A helical minibinder against nuclear transport factor 2

The binder covers a patch of nuclear transport factor 2 from Neoheterodontei where β-strands meet the end of a helix, several loops and the C-terminal tail. Nonpolar side chains line the strands, with charged ones around the rim. The 74-residue binder meets this surface mainly through its third helix.

Target sequence: MNPEFQSIGEAFVRHYYQLYDEGNKDALMHLYHDSALLTFEGDQKQGKPAIVEKHKSVAVKTAHAITRADCHPMMNGGILVAVLGQLKTEGEEKALGYTHTFVIQPEAATFFIVNEIFQLALHNF

Starting binder sequence: MSRREIVRETVREFFENYGRMMAQGLTPEALRIVRRLERVIKENKDSDDPEIRRRARFGRRYLLRLNMRFGARQ

Predicted complex (target, then binder):
Amino acid sequence: MNPEFQSIGEAFVRHYYQLYDEGNKDALMHLYHDSALLTFEGDQKQGKPAIVEKHKSVAVKTAHAITRADCHPMMNGGILVAVLGQLKTEGEEKALGYTHTFVIQPEAATFFIVNEIFQLALHNF
Amino acid sequence: MSRREIVRETVREFFENYGRMMAQGLTPEALRIVRRLERVIKENKDSDDPEIRRRARFGRRYLLRLNMRFGARQ
């Protein structure tokens, strides 16, 4: 188990949102494992190109605020990161709650996303 | 129809079809409903009428969710 799992997970998510929110979606590709799986509001994408294309399809400018990021070490050396936060989108005064979950895996002296789930906290109608 | 009624009816039609859109995707009929909502939001999100503004912004929130699921349209 990695003893620095909390600090690593927090730093990873802050870096992820910096790239995402500044609009540098192509730079996100470097954060993903080749075999990564994303579920984004129920839409599943597998592999770097499909995942980055999905994020580019979100055409609105975003700002992710982190309310809480809890991290767990995994027996294989990976880190589970669970984010609870608020998403502000361009032109909207009120933020939307969200949950964002990552599994990051160590490889070649850094960490890569192998699993990612993003959900808005909106009630279904 | 009054502007309040137009906004209310447009938002209502969207939500009445939301479950079908999620199950079946954005058929040509669903796209017509979504495009009507988009027009109403654009015209009314900054309305001086608080009721109209609130309804348009409520619709925009769920349109954002739909676009996150299915991707932005060209």

All structures and binding outcomes here are computed estimates, and none has been measured. Each candidate carries several substitutions and is compared with the template, the best design up to that point.

The first candidate is F15L/F70M/G71F. Binder F15 rests on target F125, while binder F70 grazes target K54 and G71 grazes target K54 and S57. The model expects binding to fall sharply. No reliable complex emerges, and the starting design remains the template. A phenyl ring in place of a loop glycine may be hard to accommodate, though the other substitutions could contribute.

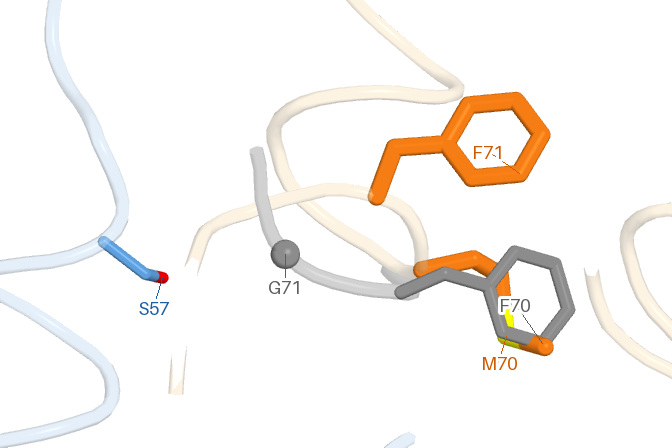
G71F and F70M near target S57, with old side chains in gray, new ones in orange and target residues in blue. In every panel, a dashed line is a polar contact in that particular model; some don't hold up in repeat predictions, and the text doesn't count them.

In R57F/R61A/N67H, the outgoing R57 forms a salt bridge with target E93, R61 lies against target L96 and L122, and N67 has no lasting partner. Relative to the template, this is predicted to be a better binder, and it becomes the new template. F57 settles against target K94 and L96, and A61 still reaches both leucines. H67 meets target V58 and V60 and hydrogen-bonds to the backbone of target A59. Although binder R60 and R65 each give up a backbone hydrogen bond, R65 finds another and binder L64 gains target L120. Replacing two long cations with nonpolar groups plausibly suits this leucine-rich surface, but the added histidine may matter as much.

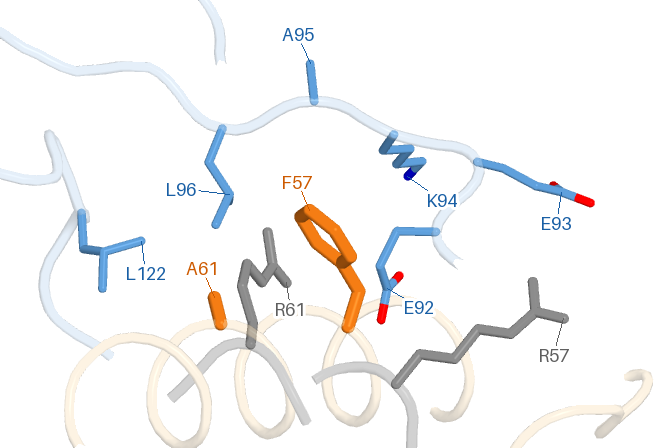
R61A and R57F with target E92, E93, K94, A95, L96 and L122.

R55N/A61L/R65E alters one arginine with no regular target contact, the alanine facing target L96 and L122, and R65, which pairs with target E41 and touches target L122 and the L120 backbone. In the prediction, these substitutions seem strongly unfavorable to binding. The binder has no dependable placement, and the template stands. Glutamate would probably repel target E41, and leucine may overfill the space that alanine occupies.

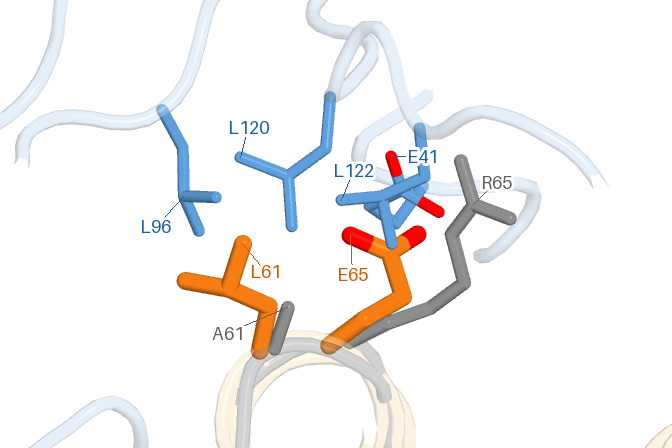
R65E and A61L, superposed on the template's pose, with target E41, L96, L120 and L122.

Next comes E9R/F58L/M68Y. Binder E9 does not engage the target, F58 leans on target F125, and M68 sits among target F40, E41, F118 and L120, its backbone bonded to target K54. Evaluated for its effect on binding, the set receives a favorable computed call and is carried forward. Y68 keeps the methionine's partners and adds target V58 and V60. R9 remains uninvolved, L58 only brushes the target's tail, and binder R65 loses its salt bridge. Fuller occupation of a nonpolar hollow by the tyrosine ring is the likeliest explanation, though it is not tested alone.

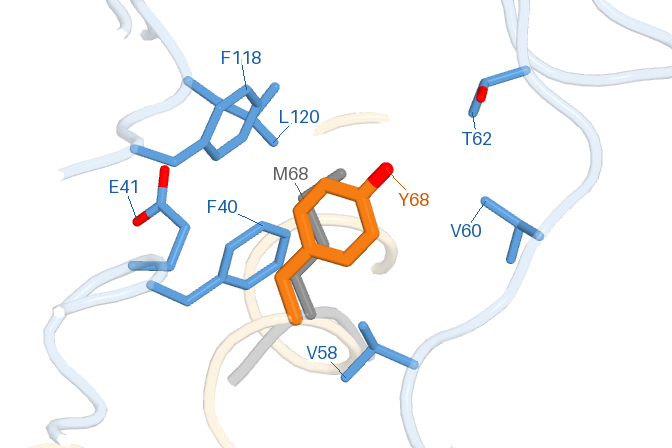
M68Y with target F40, E41, V58, V60, T62, F118 and L120.

R12E/F15L/R69E acts on both ends of the site. Binder R12 skims target N124, F15 lies on target H123 and N124, and R69 runs past target G42 to a salt bridge with target D43. The combination is likely a major setback for predicted binding. It yields no trustworthy complex and is dropped. Turning the partner of target D43 into another acid is a reasonable suspect.

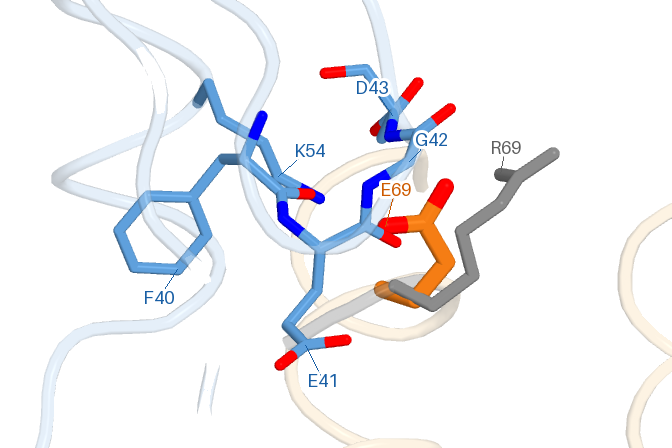
R69E, superposed on the template's pose, with target F40, E41, G42, D43 and K54.

L58Y/L64V/R65V replaces a leucine at the fringe of the target's tail, a leucine seated on target T89 and L120, and the arginine spanning target E41, L120 and L122. Should these substitutions be made, recognition is expected to deteriorate severely. The binder finds no convincing position, so the template is kept. Valine has a shorter reach than either residue it replaces, and two adjacent β-branched residues may also weaken the helix.

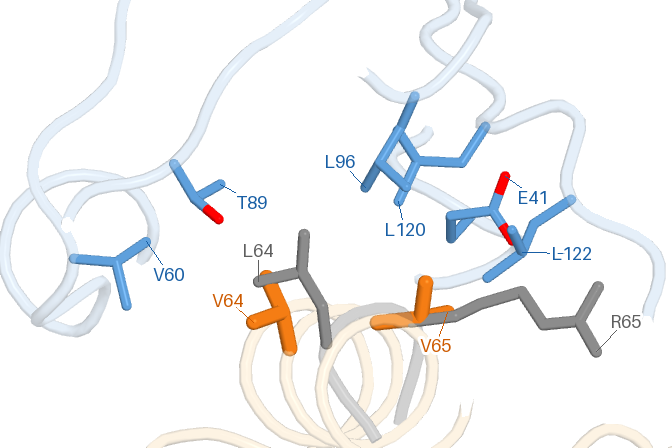
R65V and L64V with target E41, V60, T89, L96, L120 and L122.

L58Y/R60E/Y68M changes the same fringe leucine, the arginine paired with target E92, and the tyrosine in the hollow around target F40 and F118. The model expects binding to fall steeply, and the candidate is set aside. E60 places a negative charge beside target E92, M68 no longer reaches target V58 or V60, and Y58 has no stable contact. Binder R65 recovers its salt bridge with target E41, but this apparently cannot offset the repulsion and lost packing.

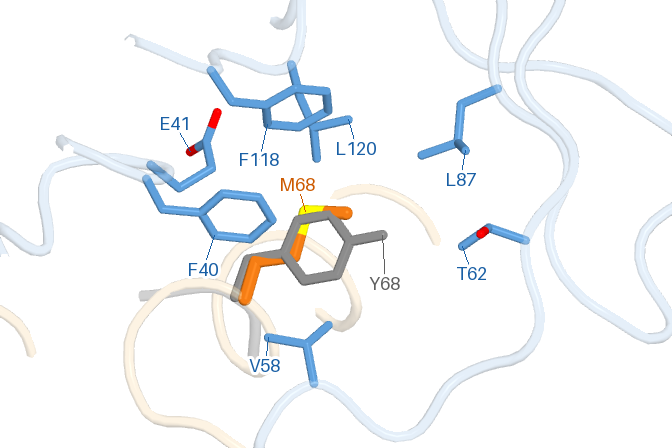
Y68M with target F40, E41, V58, T62, L87, F118 and L120.

In R12Q/F15L/F57L, the original R12 and F15 border the target's tail, and F57 covers target E92, K94 and L96. Relative to the template, the result is a poorer predicted binder and is not retained. L57 merely grazes target E92, L15 keeps only target N124, and Q12 has no persistent partner. Binder Y62 also loses its hold on target N124. Leucine probably cannot cover the shelf that the flat ring at position 57 spans, although the changes at the tail may share the cost.

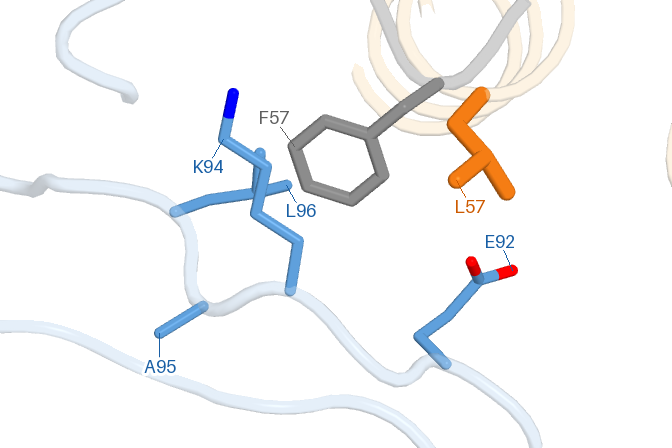
F57L with target E92, K94, A95 and L96.

R12K/R69K/F70P exchanges the arginine near target N124, the arginine paired with target D43, and a phenylalanine in slight contact with target K54. As modelled, the trio seems highly unfavorable to binding. No credible complex forms, and the template is unchanged. Both lysines preserve charge, so suspicion falls on proline, which lacks the amide hydrogen a helix needs and could distort the turn holding binder residues 68 and 69. A specific need for arginine at 69 is also possible.

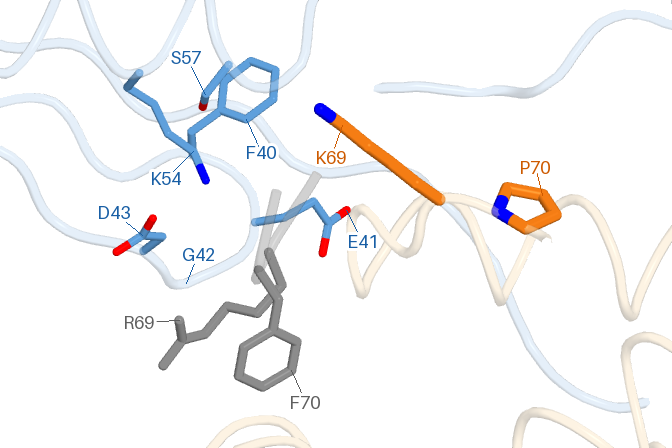
R69K and F70P, superposed on the template's pose, with target F40, E41, G42, D43, K54 and S57.

F57Y/R65K/R69Q involves the ring on target K94 and L96 and the two arginines along target E41 and D43. The computed verdict on binding is strongly unfavorable. The binder's placement becomes uncertain, and the substitutions are discarded. Each looks conservative, yet lysine lacks arginine's broad guanidinium group, glutamine cannot form a salt bridge, and tyrosine adds a hydroxyl that needs room and a partner. Any of these could be responsible.

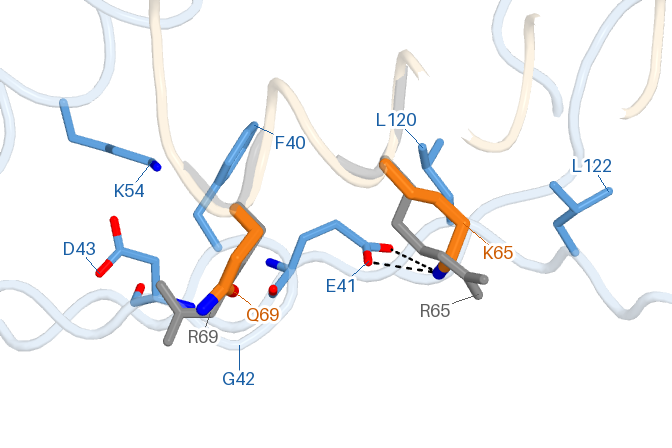
R69Q and R65K with target F40, E41, G42, D43, K54, L120 and L122.

V11I/R12Y/R54I stays at the periphery, where binder V11 and R12 brush target N124 and binder R54 brushes target K94 and F125. It is likely a setback, with weaker binding predicted, and the template stays. None of the new side chains holds a contact. Binder F15 gains target F125 and R65 bonds to target N124, while Y62 loses both its packing and its hydrogen bond there. The cost may thus be indirect, through a shift of the target's tail.

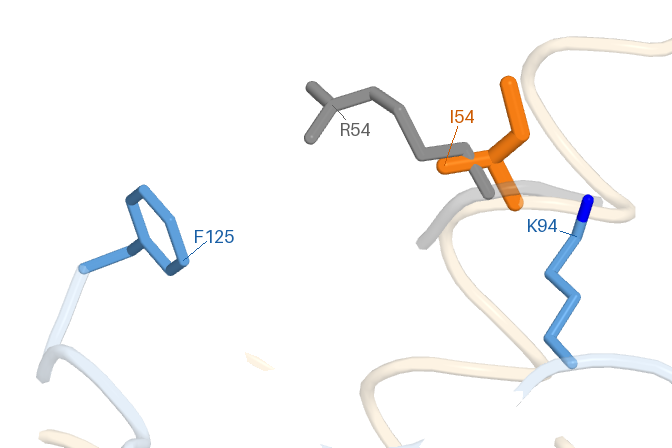
R54I with target K94 and F125.

R12W/R54L/Y62V pairs changes at two of those peripheral positions with replacement of Y62, which lies on target L122 and N124 and hydrogen-bonds to the backbone of target H123 and N124. Should it be adopted, modelled recognition deteriorates greatly, so it goes no further. V62 scarcely reaches target L122, W12 only skims target F125, and L54 has no lasting contact. Valine has neither the length nor the hydroxyl to secure the tail, which probably explains much of the loss.

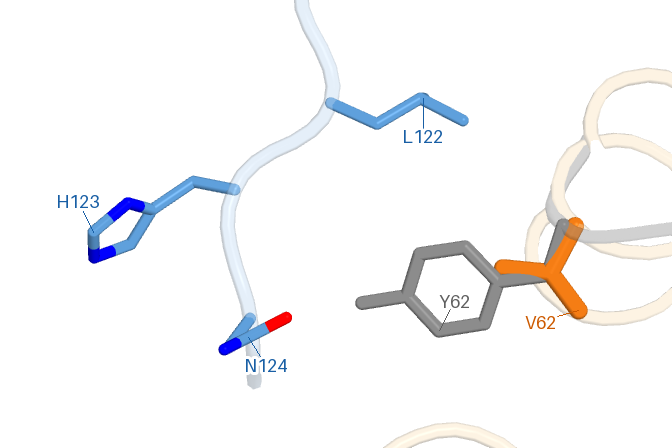
Y62V with target L122, H123 and N124.

In Y18H/F57W/R65Y, the outgoing Y18 is marginally in touch with target E41, F57 occupies the shelf at target K94 and L96, and R65 stretches across target E41, L120 and L122. The model expects a large drop in binding. It offers no well-defined complex, and the template holds. Tryptophan may be too broad for the shelf, and a rigid, neutral ring is unlikely to follow the arginine's path.

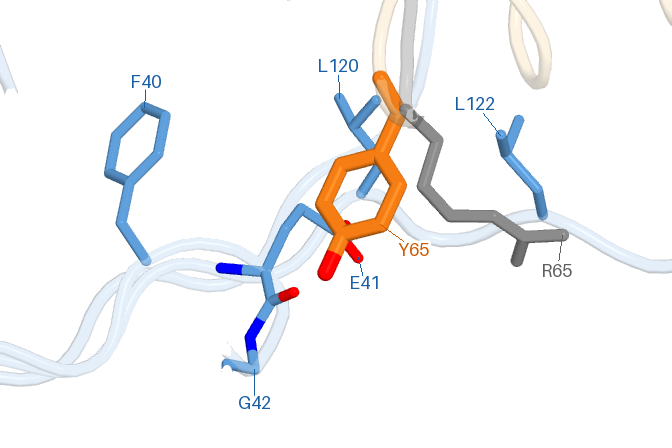
R65Y, superposed on the template's pose, with target F40, E41, G42, L120 and L122.

F15T/D48S/R54E replaces the phenylalanine on target H123 and N124, a loop aspartate with no regular target contact, and the arginine grazing target K94 and F125. Relative to the template, this makes a better predicted binder, and it takes over as the template. T15 rests on target N124 and hydrogen-bonds to the backbone of target F125. Binder Y62 moves one hydrogen bond from target N124 to F125, and R65 gains bonds to target N124 and the L122 backbone. S48 stays uninvolved. A small hydroxyl-bearing residue may hold the tail in a way leucine cannot, and E54 may complement target K94 despite only slight contact.

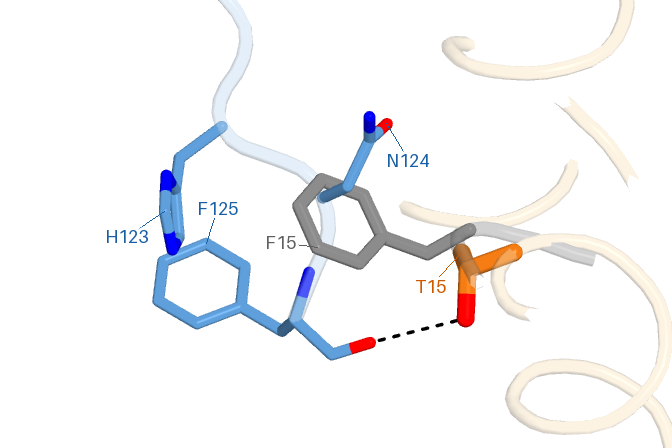
F15T with target H123, N124 and F125.

R60Y/L64T/Y68D changes the partner of target E92, the leucine on target T89 and L120, and the tyrosine in the hollow. In the calculation, the set seems deeply unfavorable to binding. No secure docking remains, and it is rejected. It removes a salt bridge and makes two packing residues smaller and more polar. An aspartate among nonpolar side chains and next to target E41 is probably especially costly.

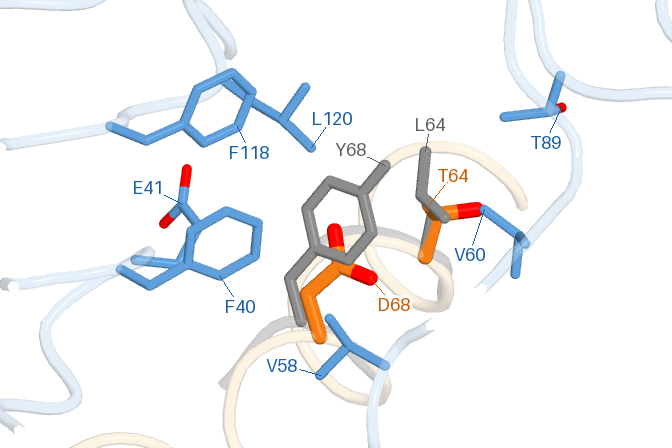
Y68D and L64T, superposed on the template's pose, with target F40, E41, V58, V60, T89, F118 and L120.

Y18E/F57L/L64F alters a tyrosine now grazing target N124, the ring on target E92, K94 and L96, and the leucine on target T89 and L120. Assessed for binding, it draws a strongly unfavorable prediction. The binder cannot be placed with confidence, and the template is retained. Phenylalanine may crowd position 64 while leucine underfills position 57, and the part played by Y18E is unclear.

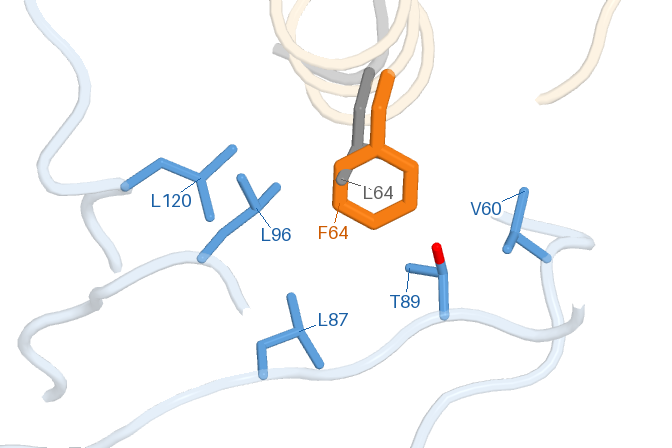
L64F with target V60, L87, T89, L96 and L120.

F57Y/L64V/R69Q changes that same ring and leucine, together with the arginine that lies along target E41 and G42 and pairs with target D43. By prediction it is likely a severe setback. It gives no reliable complex and is not kept. Shorter reach at 64 and lost charge at 69 are plausible causes, but the added hydroxyl at 57 cannot be excluded.

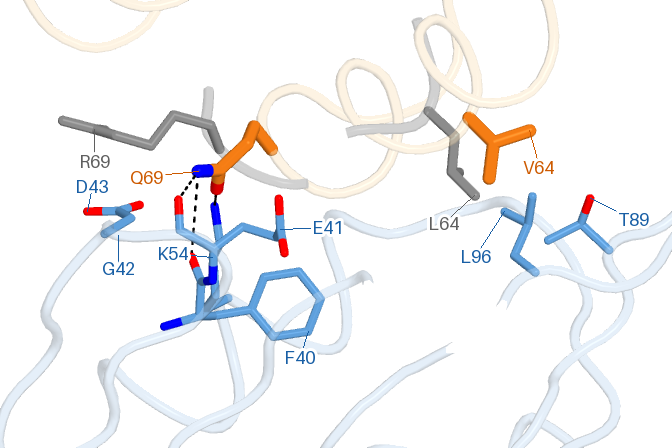
R69Q and L64V with target F40, E41, G42, D43, K54, T89 and L96.

The best design overall combines R57F/R61A/N67H, E9R/F58L/M68Y and F15T/D48S/R54E. It has a confidently modelled interface and is predicted to bind far better than the starting design.

Final binder sequence: MSRREIVRRTVREFTENYGRMMAQGLTPEALRIVRRLERVIKENKDSSDPEIRERAFLGRAYLLRLHYRFGARQ

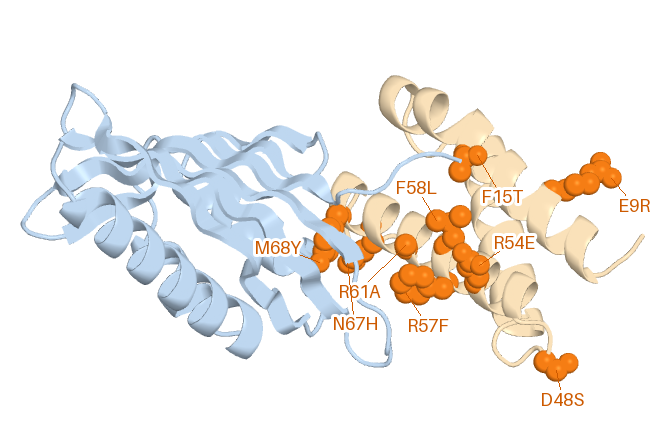
The final complex, with the target in pale blue, the binder in pale orange and side chains that differ from the start as orange spheres.

Because substitutions always come in groups, the preferences at single positions are inferences. The predictions favor a helix with closely fitted packing residues: tyrosine at binder position 68 in the hollow of target F40, V58, V60, F118 and L120, leucine at 64 on target T89 and L120, alanine at 61 against target L96 and L122, and phenylalanine at 57 over target K94 and L96. Histidine at 67 adds packing and a backbone hydrogen bond at target V58.

Around this core, they favor arginines at binder positions 60 and 69 to pair with target E92 and D43, and at 65 to lie across target E41, L120 and L122. Binder R65, Y62 and T15 together supply hydrogen bonds to the target's tail. The predictions disfavor acids facing the target's acids, shortened side chains at 62, 64 and 68, proline near the end of the contact helix, and extra bulk at 57, 61 and 64. Even close substitutes deserve caution, since every candidate that replaces F57, L64, R65 or R69 is expected to bind less well than its template.